# Mutating a nanobody against a bacterial peptidyl-prolyl isomerase

The target was a bacterial peptidyl-prolyl cis-trans isomerase.

Target sequence: MSAKADGERFLAENAKQEGVQVTPSGLQYTVIQEGNGPKPSASDVVEVHYHGTFINNKTFDSSYNRGQPASFPLNDVIPGWTEGLQLMSVGSIYKFFIPPHLAYGERGVPGAIPPDSVLIFEVELLAIK

Starting nanobody, numbered sequentially along the chain: QVQLQESGGGLVQAGGSLRLSCAASGSGSGVFLAGWYRQAPGKQRELVAAIVFGGSINYANSVKGRFTISRDNAANTVYLQMNSLKPEDTAVYYCNVTLDVILRRERDYWGQGTQVTVSS

Predicted starting complex, target first:
């Protein structure tokens, strides 16, 4: 079984689930909690907590495990984050299901993320810096 | 600029042990992924072990149970404990550090390499 085929099947089934939105790029997401603050733009730096897993729920990265929030310029992150976080108001928690073409593609990240991986992120948007 | 200082290589008899160290300096946002690769003469560089901060540890099948990767976040240092060494482990070992995997650009840094030679 290839990771590419497993990921495509996962996204096809996930798109049918209640509450899942699919954008024109193929990004999928659900809203866990909606905040009431401003939304960031692509030129902003965001402060987040996040938890990243593969489709088998194995964790590949988490700011919670590091014990502190992380900050990222939205114009210099993977495309799924650039698009996704602009949908969020400060105070929101979203769950993103990111196809490989909006993440690490066929290359992956050697030693950490296999080629053609779908990545699942639960993201809490804490602030716009 | 991230700079990597590798140490711990050398000559050892089969069955022996070595501990490699890789100290990183200049990494402002912290190290997401650290790992060890090796390259034997006439072969391609291969992953030996990798450790994701806050996540998983991965080993090449040929070293599982013999090698252990670990990190000391306070010292910004990654270690490779190599036990039960075999002549097949003879190679130049390279430290590799990747910053912030969420970032779009690769932030990939390599050490100069340290020779490990295992005599039979």
């Amino acid at each position: 079984m290839s990771a590419k085929a497993d990921g495509e099947r996962f996204l096809a089934e996930n798109a049918k689930q209640e509450g899942v939105q699919v954008t024109p790029s193929g990004l999928q997401y659900t809203v866990i909690q909606e905040g009431n603050g401003p939304k960031p733009s692509a030129s902003d730096v965001v402060e987040v907590h996040y938890h990243g897993t593969f489709i088998n729920n194995k964790t590949f990265d988490s700011s919670y495990n590091r014990g502190q929030p992380a900050s990222f310029p939205l114009n210099d992150v993977i495309p799924g984050w650039t698009e996704g976080l602009q949908l969020m108001s400060v105070g929101s928690i979203y769950k993103f299901f990111i196809p490989p073409h909006l993440a690490y593609g066929e290359r992956g990240v050697p030693g950490a993320i296999p080629p053609d991986s779908v990545l699942i992120f639960e993201v809490e948007l804490l602030a716009i810096k | 600029q991230v700079q990597l200082q590798e140490s711990g290589g050398g000559l050892v008899q089969a069955g022996g042990s070595l501990r490699l160290s890789c100290a990183a300096s200049g990494s402002g946002s912290g190290v997401f992924l650290a790992g060890w690769y090796r390259q034997a003469p006439g072969k391609q560089r291969e992953l030996v072990a990798a450790i994701v901060f806050g996540g998983s540890i991965n080993y090449a099948n040929s070293v599982k149970g013999r090698f252990t990767i670990s990190r000391d976040n306070a010292a910004n240092t990654v270690y490779l404990q190599m036990n039960s060494l075999k002549p097949e482990d003879t190679a130049v070992y390279y430290c590799n550090v990747t910053l912030d995997v969420i970032l779009r650009r690769e932030r990939d840094y390599w050490g100069q390499g340290t020779q490990v030679t295992v005599s039979s």

All structures and effects on binding described here were computed, not measured in an experiment.

Round 1. The binder was changed by Gly55→Arg in CDR2, and predicted binding was impaired. Gly55 had made no consistent contact with the target, and the arginine variant could not be placed reliably, so the contacts did not explain the loss. The starting design remained the baseline.

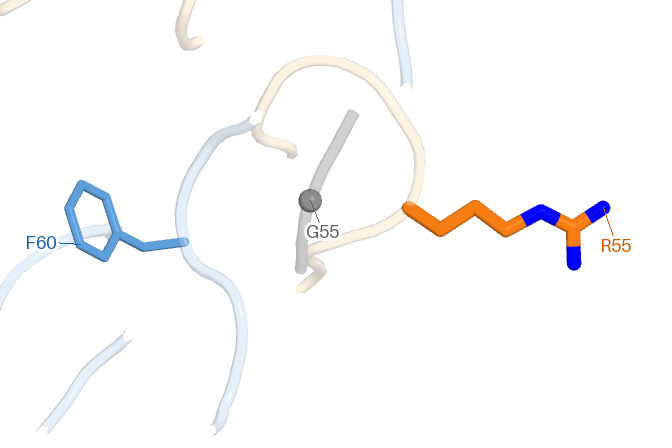
Gly55→Arg near target Phe60, with the variant laid onto the earlier pose, the old residue in gray, the new one in orange and the target in blue. The close-ups each come from a single predicted structure, whose polar contacts are dashed; the text counts only contacts that most of the models share.

Round 2. The variant with Val52→Leu in CDR2 and Ile102→Val in CDR3 was a stronger predicted binder and became the baseline. Leu52 rested on target Ala112, as valine had. The smaller Val102 gave up target Tyr50 and Val77 but stayed against Phe72, Trp81 and Phe121, keeping its backbone hydrogen bond to Ile78. Nearby, target Arg66 gained a hydrogen bond to binder Leu99 and a salt bridge to binder Asp100. CDR3 may have settled more comfortably, though neither mutation was tested alone.

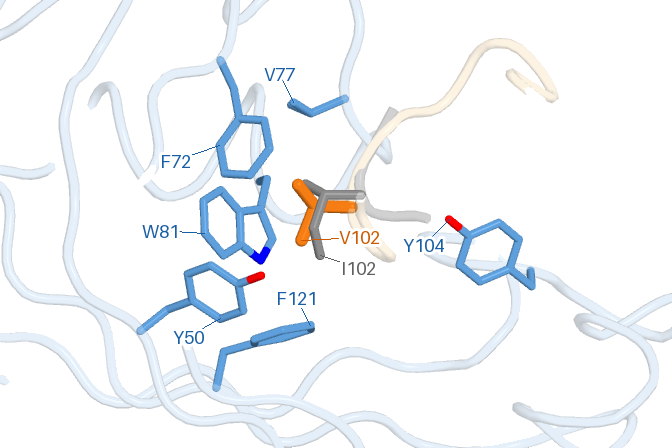
Ile102→Val among target Tyr50, Phe72, Val77, Trp81, Tyr104 and Phe121.

Round 3. For the Phe32→Asp variant in CDR1, predicted affinity declined, and the baseline stood. The phenylalanine ring had lain against target Asp61 and Ala112, and without it no dependable binding arrangement emerged. Aspartate probably both removed useful packing and brought a negative charge close to that of Asp61.

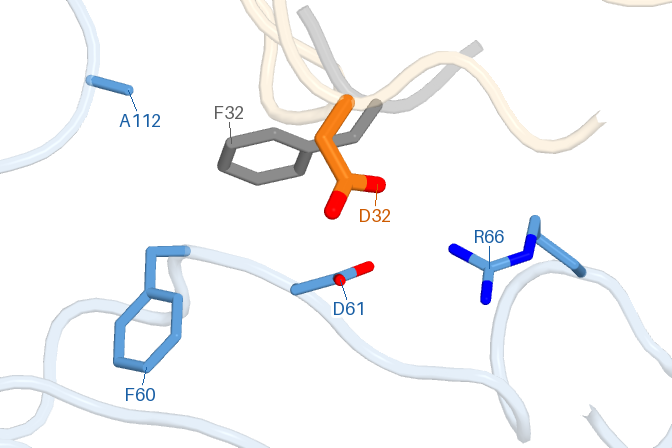
Phe32→Asp beside target Phe60, Asp61, Arg66 and Ala112.

Round 4. Changing the binder by Leu103→Ser in CDR3 had essentially no net effect on predicted binding, and leucine stayed. Serine lost the packing against target Phe72 but kept the backbone hydrogen bond to target Tyr104, which needs no particular side chain. Binder Val102 and Arg104 picked up contacts with target Val77, perhaps offsetting both that loss and a broken salt bridge at binder Asp100.

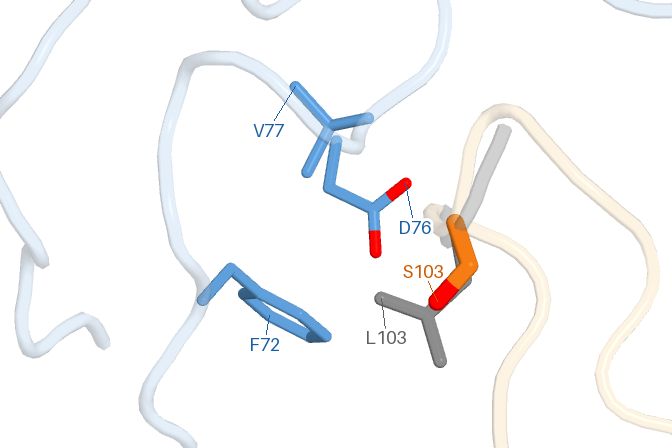
Leu103→Ser with target Phe72, Asp76 and Val77.

Round 5. The CDR3 variant with Leu99→Glu and Val102→Phe was a far weaker predicted binder than the baseline and was dropped. Leu99 had bonded through its backbone to target Arg66, and Val102 had occupied the target's aromatic pocket. The variant gave no convincing complex. A pocket that accepted valine and isoleucine may have been too tight for a phenyl ring, although the new charge at 99 could also have been responsible.

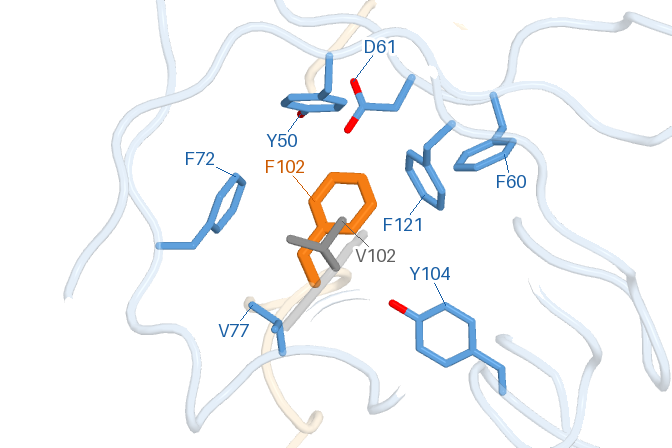
Val102→Phe with target residues including Tyr50, Phe60, Phe72 and Phe121.

Round 6. For the CDR3 variant with Val101→Gly and Leu103→Arg, predicted affinity improved, and both mutations were kept. Glycine surrendered valine's packing against target Phe60, Asp61 and Ile113, but its backbone now bonded to Asp61 as well as Tyr104. Arg103 preserved leucine's contacts with target Phe72 and Tyr104. Between them, binder Val102 reached target Tyr50 and Val77 and added its own backbone bond to Tyr104, while binder Asp100 lost its salt bridge. One reading is that a small, flexible residue let the loop seat more closely, but the two mutations' effects could not be separated.

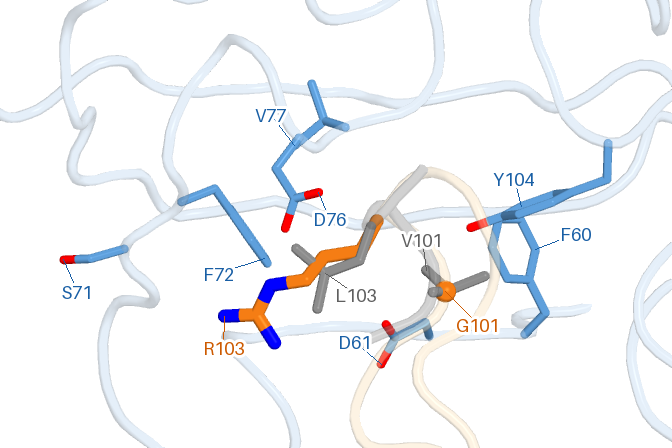
Val101→Gly and Leu103→Arg with target residues including Phe60, Asp61, Phe72, Asp76 and Tyr104.

Round 7. The binder was changed by Gly101→Tyr and Arg104→Ala in CDR3. What followed was a large impairment in predicted binding, and neither was kept. Gly101 had bonded to target Asp61 and Tyr104, while Arg104 had packed against and bonded to target Asp76 and Val77. With no trustworthy structure for the variant, crowding by tyrosine and loss of the long arginine side chain were both plausible causes.

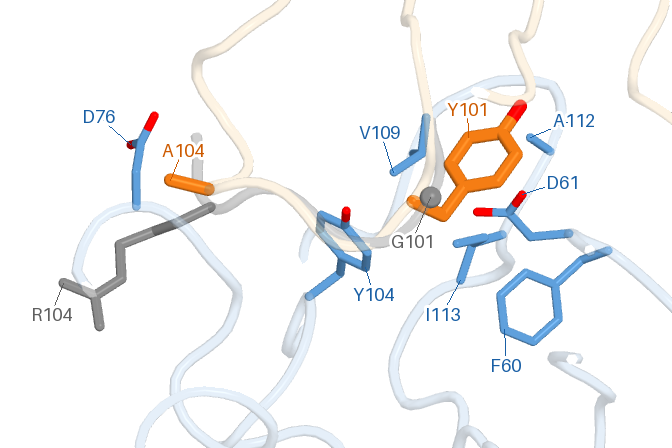
Gly101→Tyr and Arg104→Ala with target residues including Phe60, Asp61, Asp76 and Tyr104.

Round 8. The variant with Asn58→Asp in CDR2 and Gly101→Thr was a weaker predicted binder than the baseline and was set aside. Residue 58 only grazed target Gly111 in either form. Threonine kept glycine's backbone bonds, packed against target Phe60, Asp61 and Ile113, and added a hydrogen bond to Asp61. However, binder Leu33 and Leu52 both came away from target Ala112, suggesting that local gains came at the expense of the wider fit.

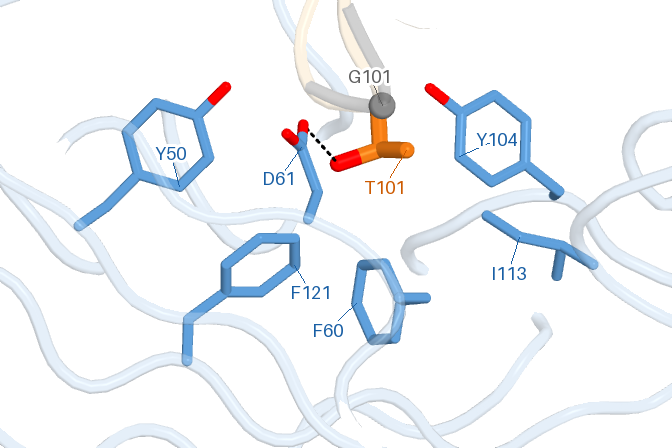
Gly101→Thr among target Tyr50, Phe60, Asp61, Tyr104, Ile113 and Phe121.

Round 9. For the CDR3 variant with Asp100→Lys, Arg103→Asn and Arg104→Met, predicted affinity declined sharply, leaving the baseline unchanged. Asp100 and Arg103 had leaned on target Phe72, and Arg104 had held target Asp76 and Val77. The variant found no well-defined position. Removing two positive charges near an acidic target residue may have hurt, as may reversing the charge at 100.

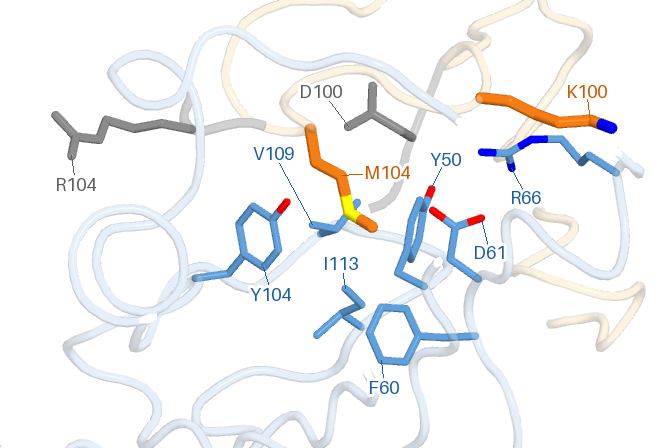
Asp100→Lys and Arg104→Met laid onto the earlier pose, with target residues including Tyr50, Asp61, Arg66 and Tyr104.

Round 10. The binder was changed by Gly54→Val in CDR2, which enhanced predicted binding and set a new baseline. Where glycine had made no lasting contact, valine packed against target Thr59, Phe60 and Asn65. Binder Phe32 also reached target Ile113, and binder Leu52 reached Phe60. A compact hydrophobic side chain appeared to fill unused space and help its neighbours close in.

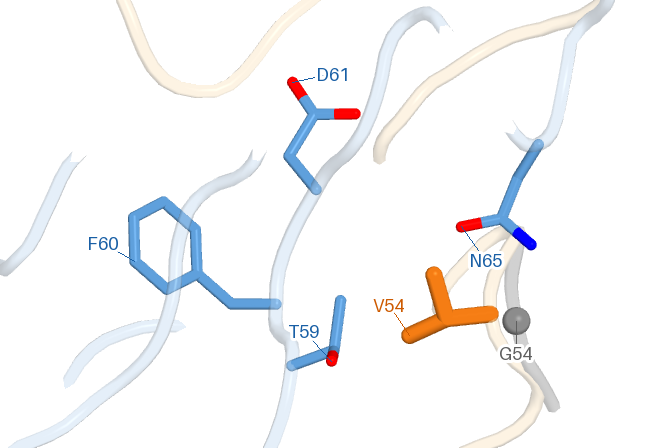
Gly54→Val beside target Thr59, Phe60, Asp61 and Asn65.

Round 11. The variant with Phe32→Tyr in CDR1 and Ser56→Asn in CDR2 was a weaker predicted binder, so the baseline stayed. Tyr32 held on to target Phe60 and Asp61 but lost Ala112 and Ile113, a nonpolar patch that may suit a hydroxyl poorly. Binder Val102 also lost target Tyr50 and Tyr104. Ser56 had merely brushed target Lys58, whereas Asn56 bonded to the backbone of target Thr59, but neither this nor a restored salt bridge at binder Asp100 seemed to compensate.

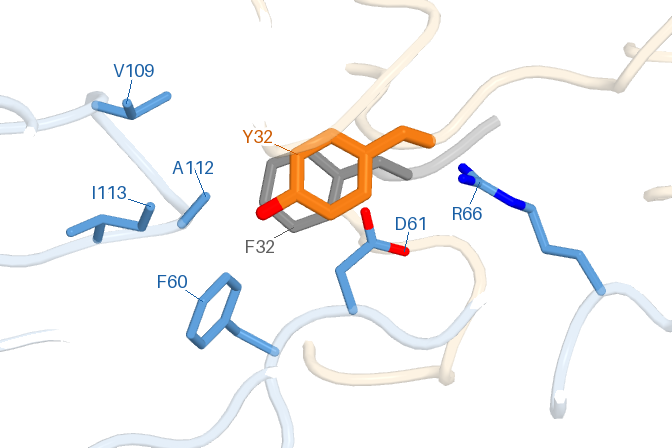
Phe32→Tyr with target Phe60, Asp61, Arg66, Val109, Ala112 and Ile113.

Round 12. For the CDR3 variant with Arg104→Pro and Arg105→Met, predicted affinity fell steeply, and both were discarded. Arg105 had only skimmed target Tyr104 and Gly108, but Arg104 had bonded to the backbones of target Asp76 and Val77. Proline lacks a backbone NH and restricts loop shape, making it the likelier cause, though the variant yielded no reliable structure to confirm this.

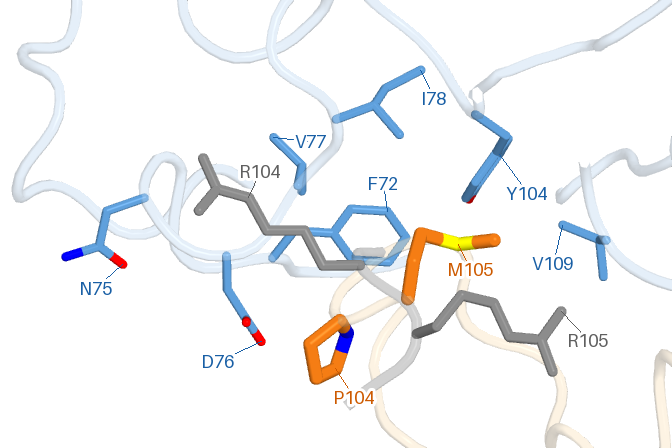
Arg104→Pro and Arg105→Met laid onto the earlier pose, with target residues including Asp76, Val77 and Tyr104.

Round 13. Changing the binder by Val54→Pro greatly impaired predicted binding, and valine stayed. Its packing against target Thr59, Phe60 and Asn65 shrank to a glancing contact with Thr59. Binder Leu52 lost Phe60 and binder Leu99 lost target Arg66, although binder Arg105 gained target Arg107 and Gly108. Since proline is close to valine in size, its constrained backbone and ring shape were probably the problem.

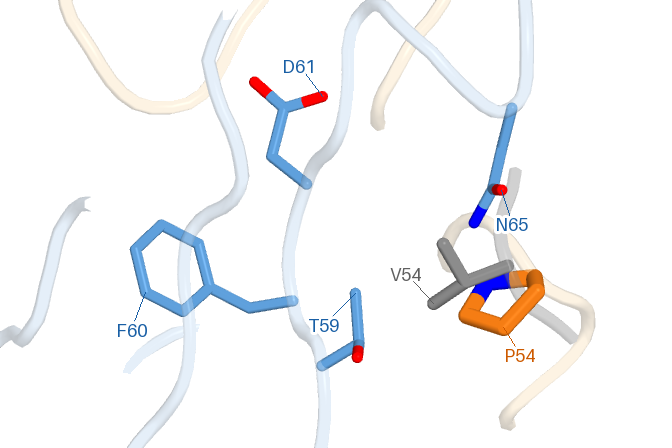
Val54→Pro beside target Thr59, Phe60, Asp61 and Asn65.

Round 14. The variant with Asn58→Ser in CDR2 and Glu106→Leu in CDR3 was a stronger predicted binder and replaced the baseline. Serine kept asparagine's hydrogen bond to the backbone of target Gly111, without the packing. Glu106 had lacked a stable partner, whereas leucine settled against target Tyr104 and Val109. Covering that hydrophobic surface plausibly outweighed the contacts lost at binder Leu99 and Val102, though serine may also have contributed.

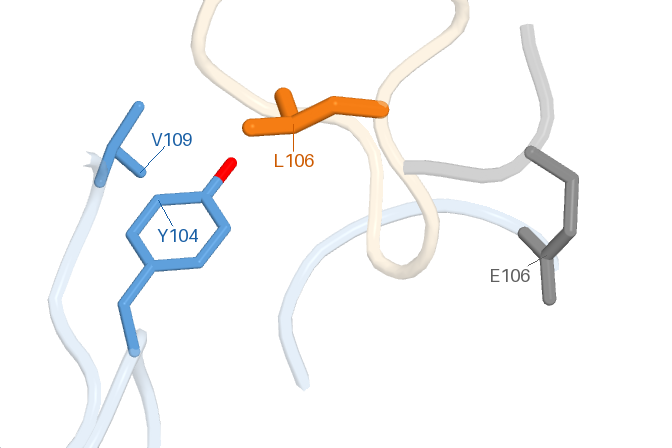
Glu106→Leu with target Tyr104 and Val109, the old binder laid onto the new pose.

Round 15. For the Phe53→Arg variant in CDR2, predicted affinity improved, and the mutation was carried forward. Phenylalanine had rested on target Asn65 and Arg66. Arginine still packed against Arg66 and also formed a salt bridge with target Asp61. That attraction apparently outweighed both the nearness of two positive charges and the loss of binder Val102's contact with target Tyr50.

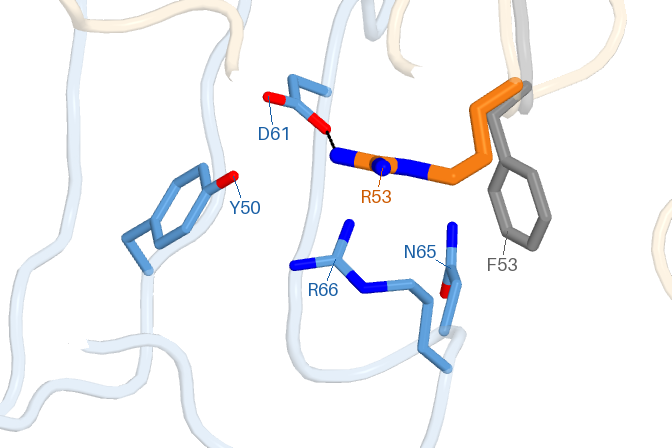
Phe53→Arg with target Tyr50, Asp61, Asn65 and Arg66.

Round 16. The binder was changed by Val31→Ile and Ala34→Met in CDR1 and Asp108→Thr in CDR3. Predicted binding was enhanced, and all three joined the baseline. None of these positions had engaged the target, and afterwards only Ile31 brushed target Arg66. Elsewhere, the backbones of binder Gly30 and Leu99 bonded to Arg66, binder Val102 regained target Tyr50, and binder Arg53 lost both its salt bridge and its close approach to Arg66's charge. Direct contacts did not explain the gain, which may have come from reshaped loops.

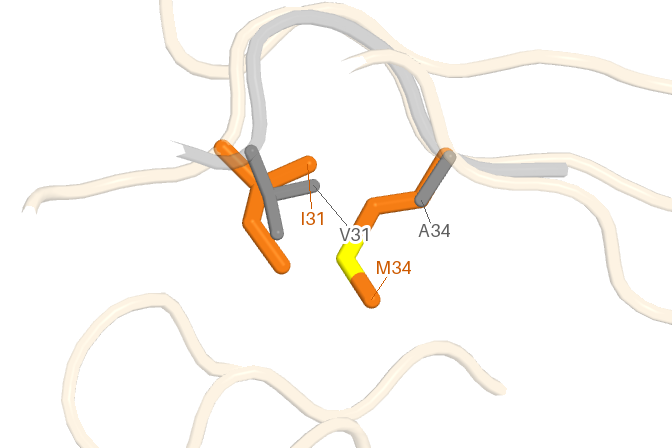
Val31→Ile and Ala34→Met, with no target residue close enough to be drawn.

Round 17. The Gly101→Lys variant was a far weaker predicted binder than the baseline, and glycine stayed. Lysine kept the backbone bond to target Tyr104 and added packing against target Phe60, Asp61 and Ile113. But binder Gly30 and Leu99 lost their bonds to target Arg66, binder Arg53 again approached that residue's positive charge, and binder Asp100 left target Phe72. The long side chain probably displaced the surrounding loops.

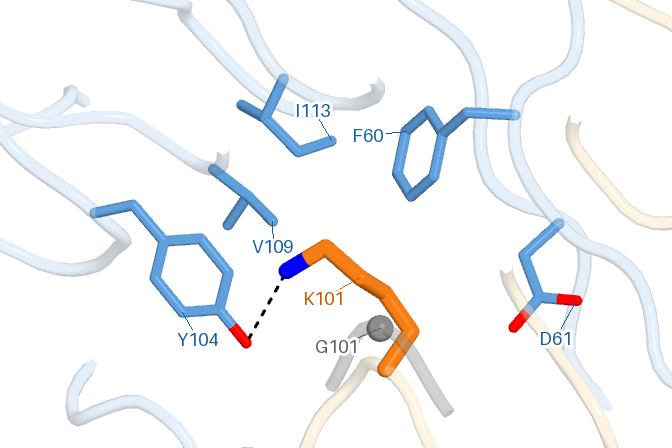
Gly101→Lys among target Phe60, Asp61, Tyr104, Val109 and Ile113.

The best design was the one from round 16, with a confidently modelled interface and far better predicted binding than the start.

Final sequence: QVQLQESGGGLVQAGGSLRLSCAASGSGSGIFLMGWYRQAPGKQRELVAAILRVGSISYANSVKGRFTISRDNAANTVYLQMNSLKPEDTAVYYCNVTLDGVRRRLRTYWGQGTQVTVSS

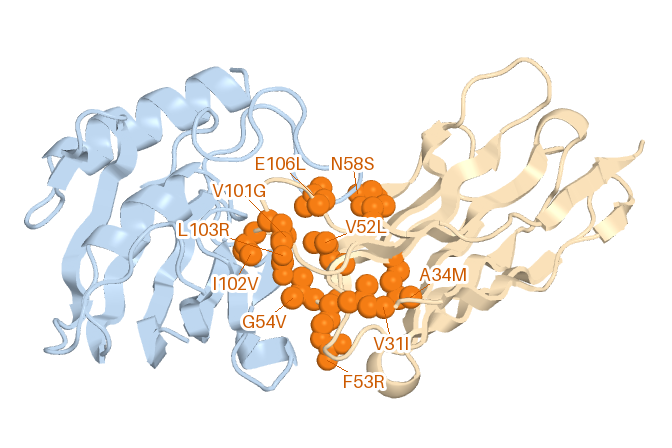
The whole final complex, with the target in pale blue, the binder in pale orange and side chains that differ from the start as orange spheres.

Against this target, the predictions favored a CDR3 that placed a compact aliphatic residue, Val102, in the pocket formed by target Tyr50, Phe72, Trp81 and Phe121. Backbone hydrogen bonds from binder residues 101 to 104 fastened the loop to target Asp76, Ile78, Tyr104 and Arg107. Glycine was preferred at binder position 101, even though larger residues packed more. Position 103 was more tolerant, its arginine ending in a salt bridge with target Asp76. Every variant lacking binder Arg104 fared far worse, though each carried other mutations too.

Around that core, the predictions favored hydrophobic side chains: binder Phe32 and Leu52 on target Phe60 and Ala112, binder Val54 on target Thr59, Phe60 and Asn65, and binder Leu106 on target Tyr104 and Val109. Arginine was preferred to phenylalanine at binder position 53, and a small polar residue at 58 sufficed to bond to target Gly111. The binder changes to avoid were bulk at 101, proline at 54, aspartate at 32 and arginine at 55. Tyrosine at 32, phenylalanine at 102 and proline at 104 also looked unfavorable, but were tested only alongside other mutations.